Biochemist: A tryptophan sits on a strand in this site. What surrounds it, and how does our 71-residue minibinder meet it?

The target, an immunoglobulin domain-containing protein from Oreochromis: MVNLTVTGGSVILQSPVLPVMEGDDVTLLCKTKTTPSNLPAAFYKDGSLIRKQPTGHMTIQHVSRSDEGLYKCDISGHGESPSSWITVTEKPTTTASPTTTALFTFTSLSTTTAPTPGCPP

The starting binder: SDEMIEMIERMLREREGGEESAEEYMAALEALFAYSPRIAALRERMIRYVRKNPSRAREVIMALIRMLRNQ

Folding the sequences together gives this model.
């Protein structure tokens, strides 16, 4: 039942569900079930307006950890979307891995309660 | 499976104005994280967020429920 009901539309925020890597881009799309997509939309993060987009979508370029949080949008005359959570993960640092993973192993072997239950007889 | 989610949704409706429901909101979050391994990785980050933003706990819980239902 698609009609021109100004009171009935549900607003949907389409966002990635999976965590987004720091430095990548994220595109959010705001649309309704009752009207064609591409209506102008306002986008909010944590209750604060980020921007208004006449195209109904917003791209966050080079995301950082501070872009993580709750997002919602609204379309004038149609209401607000539910809030969606976006997670941003930091890039793994290869330089830190050797110190943390490979080299720390022998420290555990030599000094403490490190019994070697997997050691062959 | 969906019974716990429906119970949490009911609690949210009954507590719609309750800022003093922080313990119930945290319990609901922990129940959701224990319910699905798909969202367990978000636990630390979302709990930290809710502790910094207690007034948004309902929105975080609702977002998690939508993630679980829209899989």
């Amino acid at each position: 039942m698609v009609n021109l009901t100004v009171t009935g539309g549900s607003v949907i925020l389409q966002s990635p569900v999976l965590p987004v890597m720091e430095g990548d881009d994220v595109t959010l799309l705001c649309k309704t079930k009752t009207t064609p997509s591409n209506l102008p939309a306002a986008f909010y993060k944590d209750g604060s307006l980020i921007r208004k987009q006449p195209t109904g979508h917003m791209t966050i370029q080079h995301v950082s950890r501070s872009d993580e949080g709750l997002y919602k949008c609204d379309i004038s005359g149609h209401g607000e979307s539910p809030s969606s959570w976006i997670t941003v993960t930091e890039k793994p640092t290869t330089t830190a891995s050797p110190t943390t993973t490979a080299l720390f192993t022998f420290t555990s072997l030599s000094t403490t309660t490190a019994p070697t239950p997997g050691c062959p007889p | 499976s969906d019974e716990m989610i429906e119970m949490i949704e009911r609690m949210l409706r009954e507590r719609e104005g309750g800022e003093e429901s922080a313990e119930e909101y945290m319990a609901a979050l922990e129940a959701l994280f224990a319910y699905s391994p798909r969202i367990a990785a978000l636990r630390e980050r979302m709990i930290r967020y809710v502790r910094k933003n207690p007034s948004r706990a309902r929105e975080v819980i609702m977002a998690l429920i939508r993630m679980l239902r829209n899989q």

Structural biologist: Every structure and binding verdict here is computed from a modelled interface, not measured. The target's W85 and L70 offer nonpolar surface, with charged D46, E68 and R65 nearby. From binder helix 3, M46 and Y49 rest on W85, and R45 pairs with E68. From helix 4, V60 covers L70 and R66 lies against the target's P82.

Biochemist: Would R to F at position 45 with Y to D at 49 give me a better binder?

Structural biologist: No, a far worse one is predicted, with no reliable placement. The binder gives up its salt bridge to target E68 and the ring covering L70 and W85. An aspartate beside target D46 may also be repelled.

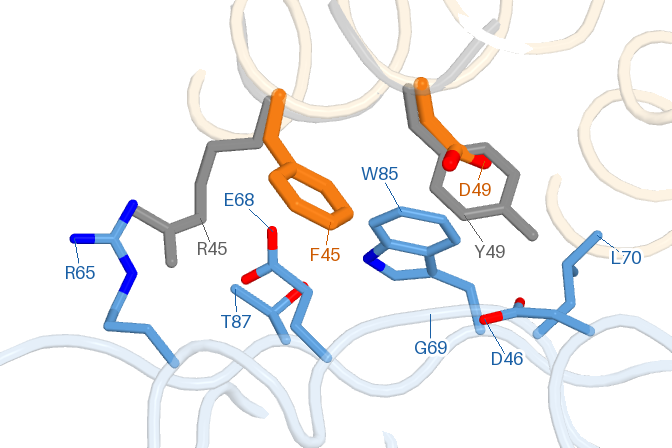
R to F at 45 and Y to D at 49 on the parent's pose, with old side chains gray, new ones orange, and target residues including D46, E68 and W85 blue. Here and below, any dashes link polar atoms that lie close in one sampled model; some don't hold up in repeat predictions, and the text doesn't count them.

Biochemist: What is your verdict on R to Y at 48, Y to N at 49, R to K at 56 and R to Y at 66?

Structural biologist: Very unfavourable; predicted binding plunges, and the docking is uncertain. Asparagine probably cannot span target D46, L70 and W85 as tyrosine does, though any of these mutations could contribute.

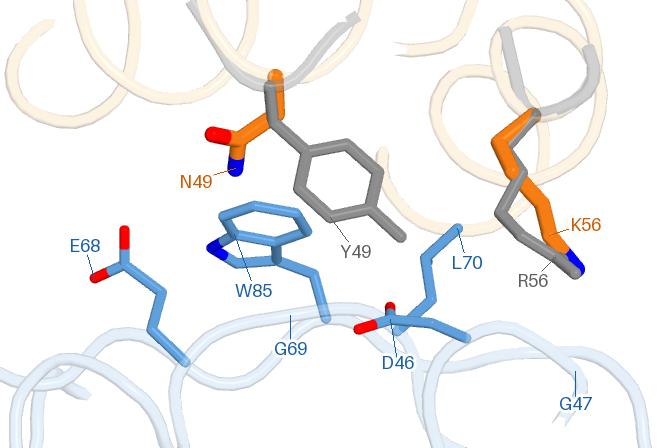
Y to N at 49 and R to K at 56 on the parent's pose, near target D46, L70 and W85.

Biochemist: Is E to R at 23, R to L at 56, I to G at 61 and R to E at 66 a favourable set?

Structural biologist: It looks neutral in the model. Leucine keeps the contact with target D46 and adds L70, while glutamate at 66 lets go of target P82 and S83, so the effects may cancel. Positions 23 and 61 make no lasting target contact.

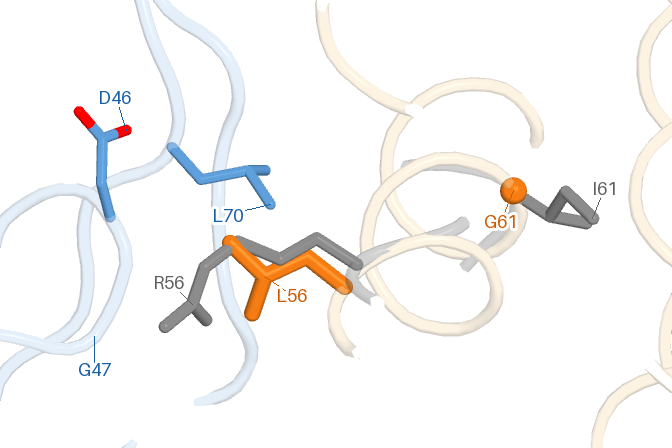
R to L at 56 and I to G at 61, with target D46, G47 and L70.

Biochemist: Would L to M at 42, Y to K at 49 and I to A at 61 beat the parent?

Structural biologist: Probably not; it is predicted to fall far short. The parent's L42 touches target T87, and its Y49 hydrogen-bonds to D46. Without a dependable complex, I cannot separate changes there from a possible loosening of the binder's fold by alanine.

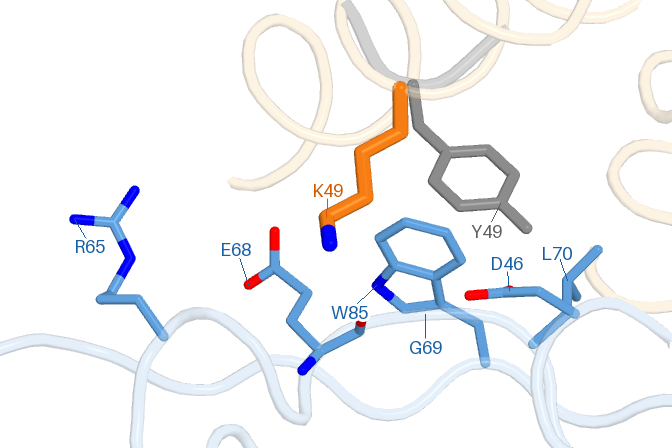
Y to K at 49 on the parent's pose, near target D46, E68 and W85.

Biochemist: Can I order R to Q at 45, R to M at 56, R to H at 66 and M to P at 67 without losing binding?

Structural biologist: No, binding is expected to drop. Methionine at 56 adds target G47 and L70, but glutamine only grazes E68, histidine only brushes P82, and proline leaves W85. Proline may also distort helix 4.

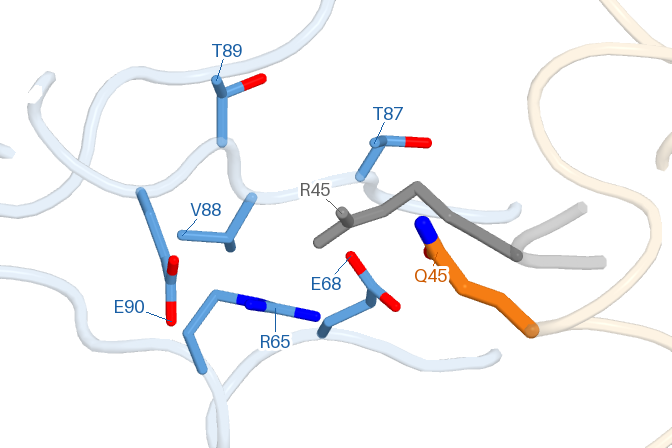
R to Q at 45, with target R65, E68 and T87.

Biochemist: Does L to M at 42 with R to L at 56 weaken or strengthen binding?

Structural biologist: It strengthens predicted binding, and this becomes the parent. Methionine reaches target W85 as well as T87, and leucine reaches L70 as well as D46, although binder Y49 slips off L70. Extra nonpolar coverage plausibly helps, but neither mutation is tested alone.

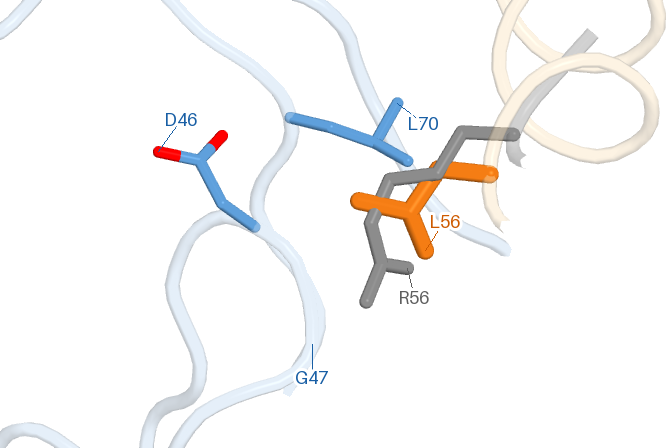
R to L at 56, with target D46, G47 and L70.

Biochemist: Would Y to K at 49, E to D at 59, V to M at 60 and I to V at 65 give me a better binder?

Structural biologist: Yes, by prediction, and all four carry forward. Tyrosine's hydrogen bond to target D46 gives way to a lysine salt bridge. Despite the target's nearby K45, the lysine also hydrogen-bonds to the E68 backbone and lies along G69 and W85. Binder M60 adds W85 to its L70 contact, D59 keeps a salt bridge to target K72, and N53 gains a hydrogen bond to the D46 backbone. Position 65 stays off the interface. The same lysine fares badly in an earlier step, so its value probably depends on its neighbours.

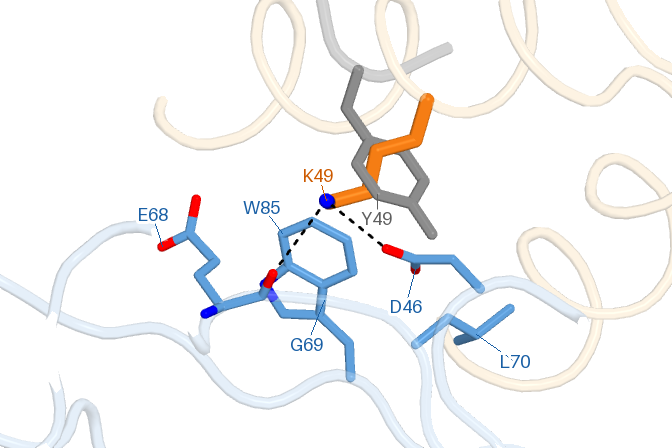
Y to K at 49, with target D46, E68, G69 and W85.

Biochemist: What verdict would you give R to D at 45 with K to Y at 49?

Structural biologist: Unfavourable; modelled binding falls steeply and the binder shifts. Aspartate pairs with target R65 but faces the like-charged E68, and tyrosine cannot keep the salt bridge to D46. Binder D59 also parts from target K72.

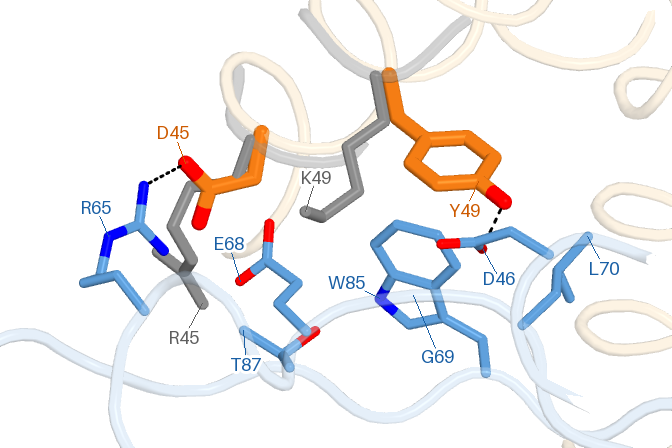
R to D at 45 and K to Y at 49, with the parent overlaid on the new pose, near target D46, R65 and E68.

Biochemist: Is it favourable to combine K to L at 49, D to N at 59, A to E at 63 and R to K at 66?

Structural biologist: Strongly unfavourable in the prediction, with no settled complex. Leucine and asparagine remove the charges that pair with target D46 and K72, and glutamate puts a charge where alanine skims L70 and W85. Either could hurt.

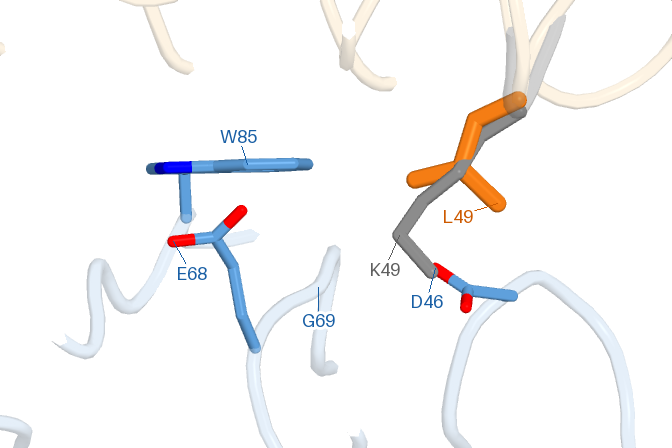
K to L at 49 on the parent's pose, near target D46, E68 and W85.

Biochemist: If built, would M to L at 46, D to P at 59 and M to H at 60 outdo the parent?

Structural biologist: Probably not; it is computed to be far weaker, and its position is unresolved. Both methionines touch target W85, and branched leucine or polar histidine may fit less well. Proline forfeits the pairing with target K72 and could strain helix 4.

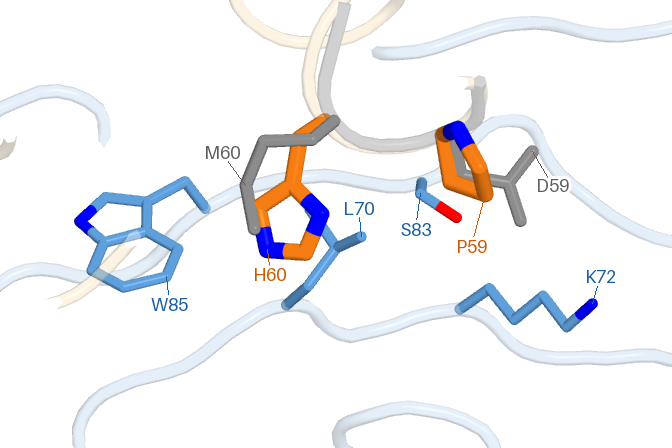
M to H at 60 and D to P at 59 on the parent's pose, near target L70, K72 and W85.

Biochemist: Can I safely order R to K at 45, A to W at 63 and R to N at 66?

Structural biologist: Yes, predicted binding holds steady, though the parent stays. Lysine preserves the salt bridge to target E68, and tryptophan settles against S84 and W85. Perhaps offsetting that gain, asparagine releases target P82 and S83, and binder D59 loses K72.

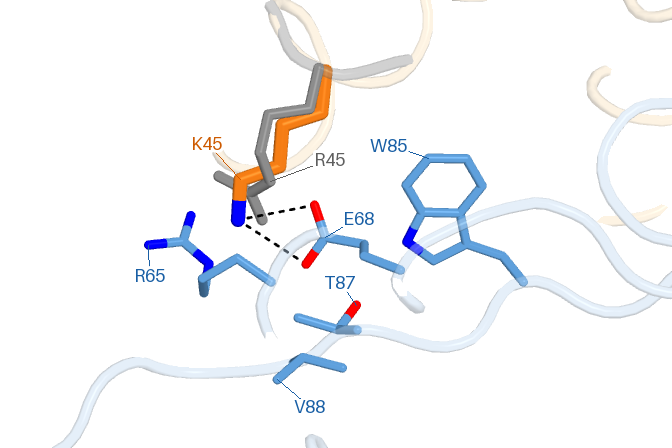
R to K at 45, with target R65, E68 and W85.

Biochemist: Does K to T at 49 with L to M at 56 strengthen or weaken binding?

Structural biologist: It weakens it in the model. Threonine still touches target D46 but loses the salt bridge and the reach to E68, G69 and W85. Methionine adds target G47 and L70, apparently too little to compensate.

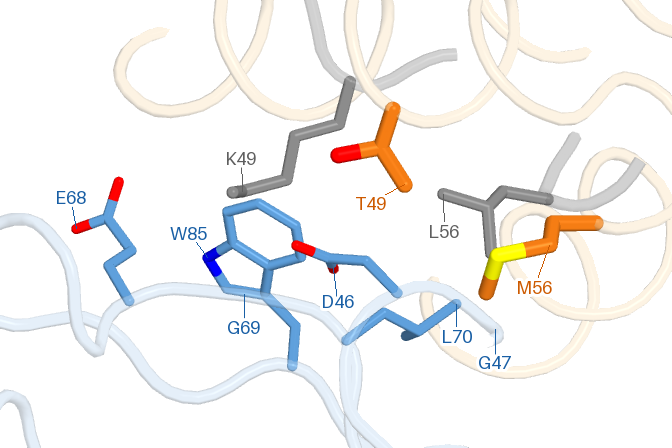
K to T at 49 and L to M at 56, with target D46, G47, L70 and W85.

Biochemist: Would ordering R to E at 45 with L to A at 56 improve on what I have?

Structural biologist: No, expect a much worse binder, with no trustworthy modelled complex. Glutamate would confront target E68, arginine's former partner, with a like charge, and alanine offers D46 less surface than leucine.

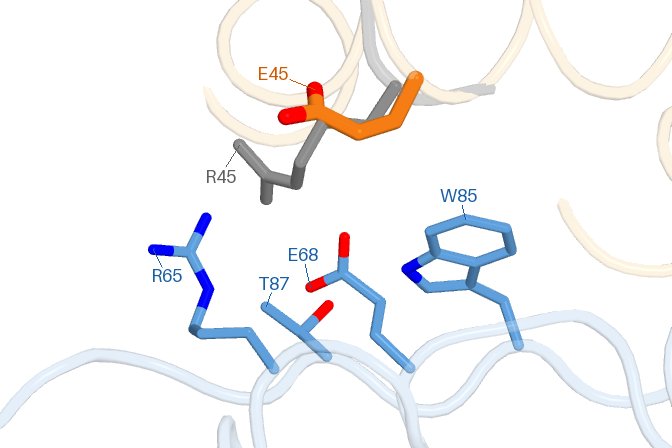
R to E at 45 on the parent's pose, near target R65, E68 and W85.

Biochemist: How do you judge R to H at 45, N to L at 53, L to E at 56 and D to W at 59?

Structural biologist: Unfavourable; computed binding drops sharply, leaving the new contacts unclear. The side chains bonding to target E68, K72 and the D46 backbone are replaced together, and glutamate at 56 may repel D46.

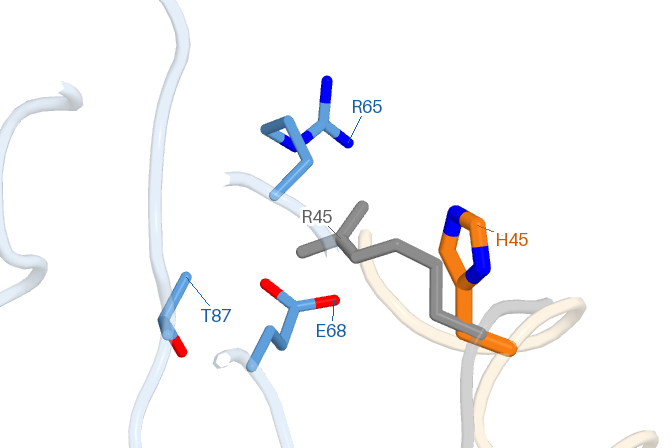
R to H at 45 on the parent's pose, near target R65, E68 and T87.

Biochemist: Are M to R at 7, R to E at 38 and R to Q at 45 favourable or unfavourable together?

Structural biologist: Favourable by prediction, making this the parent. Glutamine lies against target E68 and W85, giving up the salt bridge but removing a positive charge near R65. That relief may help, yet binder D59 loses K72 and S83, and M60 loses W85, so contacts explain the gain only partly. Positions 7 and 38 make no stable target contact but may contribute, and this glutamine also appears in an earlier, weaker variant.

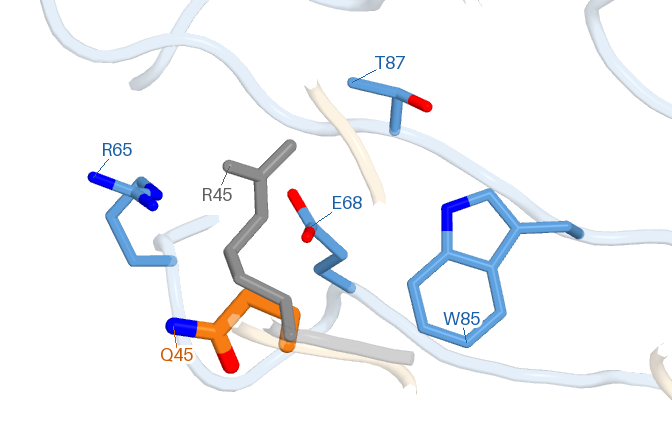
R to Q at 45, with target R65, E68, W85 and T87.

Biochemist: Would Q to W at 45, N to Y at 53, L to R at 56 and M to I at 60 beat that parent?

Structural biologist: Probably not; it trails badly in the prediction and finds no convincing fit. The rings may crowd target E68 and D46, and isoleucine may meet L70 less comfortably than flexible methionine.

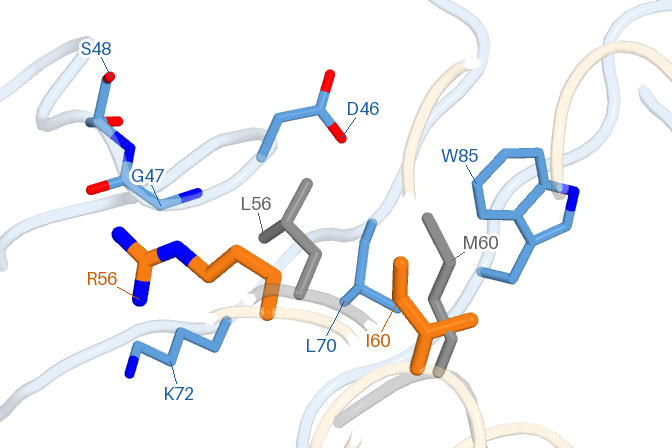
L to R at 56 and M to I at 60 on the parent's pose, near target D46, L70 and W85.

Biochemist: Can I order Q to I at 45, L to Y at 56 and R to Q at 66 without worry?

Structural biologist: No, a large loss is predicted, with no clear binding mode. Isoleucine offers target E68 no polar partner, tyrosine may be too bulky beside D46, and glutamine may miss arginine's hydrogen bond to the S83 backbone.

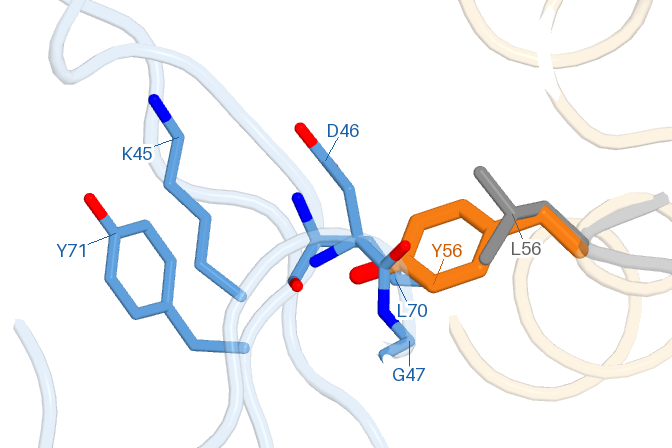
L to Y at 56 on the parent's pose, near target D46, G47 and L70.

Biochemist: Do R to P at 15, L to M at 29, E to G at 44 and I to G at 61 weaken or strengthen binding?

Structural biologist: They weaken predicted binding. None has a persistent target contact before or after, and binder M60 and M67 even gain W85, so the contacts don't explain it. Glycines in helices 3 and 4 might destabilize the fold, although glycine at 61 also occurs in a neutral step.

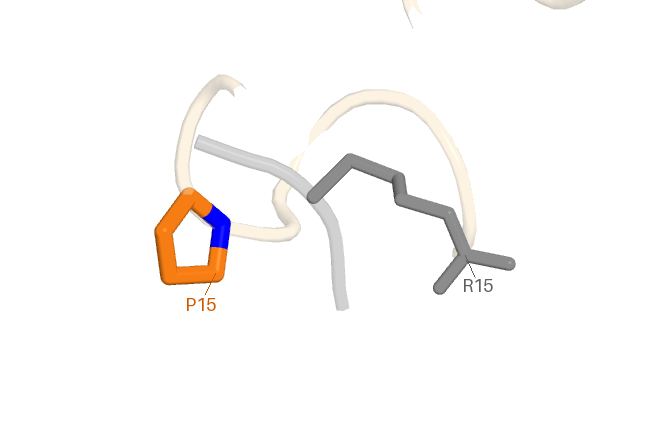
R to P at 15, with the parent overlaid on the new pose and no target residue close enough to draw.

Biochemist: Which design comes out best overall?

Structural biologist: The current parent, predicted to bind far better than the start, with a confidently modelled interface. It carries R7, E38, M42, Q45, K49, L56, D59, M60 and V65.

Its sequence: SDEMIERIERMLREREGGEESAEEYMAALEALFAYSPEIAAMREQMIRKVRKNPSLARDMIMALVRMLRNQ

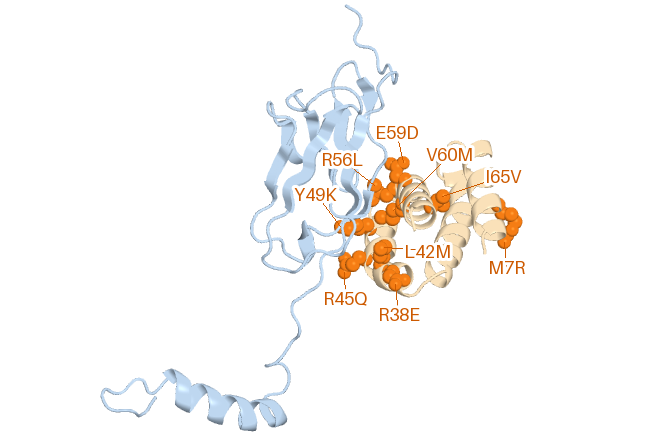
The final complex, with the target pale blue, the binder pale orange, and side chains that differ from the start as orange spheres.

Biochemist: So what does this target want from a binder?

Structural biologist: The predictions favour flexible nonpolar side chains over its hydrophobic patch: methionines at binder positions 42 and 46 on W85, and at 60 on L70. At target D46 they favour leucine at 56 and lysine at 49, whose long chain packs while its charged tip pairs, though that lysine succeeds only alongside other mutations. At 45, glutamine, arginine or lysine can meet target E68, with glutamine in the best design. Arginine at 66 holds target P82 and S83, but some combinations tolerate its loss.

They disfavour acids at 45, 49 and 56, short side chains at 49, rings at 45, and prolines in helix 4. Since every step combines mutations, these preferences are inferences, and the favoured residues are best carried together.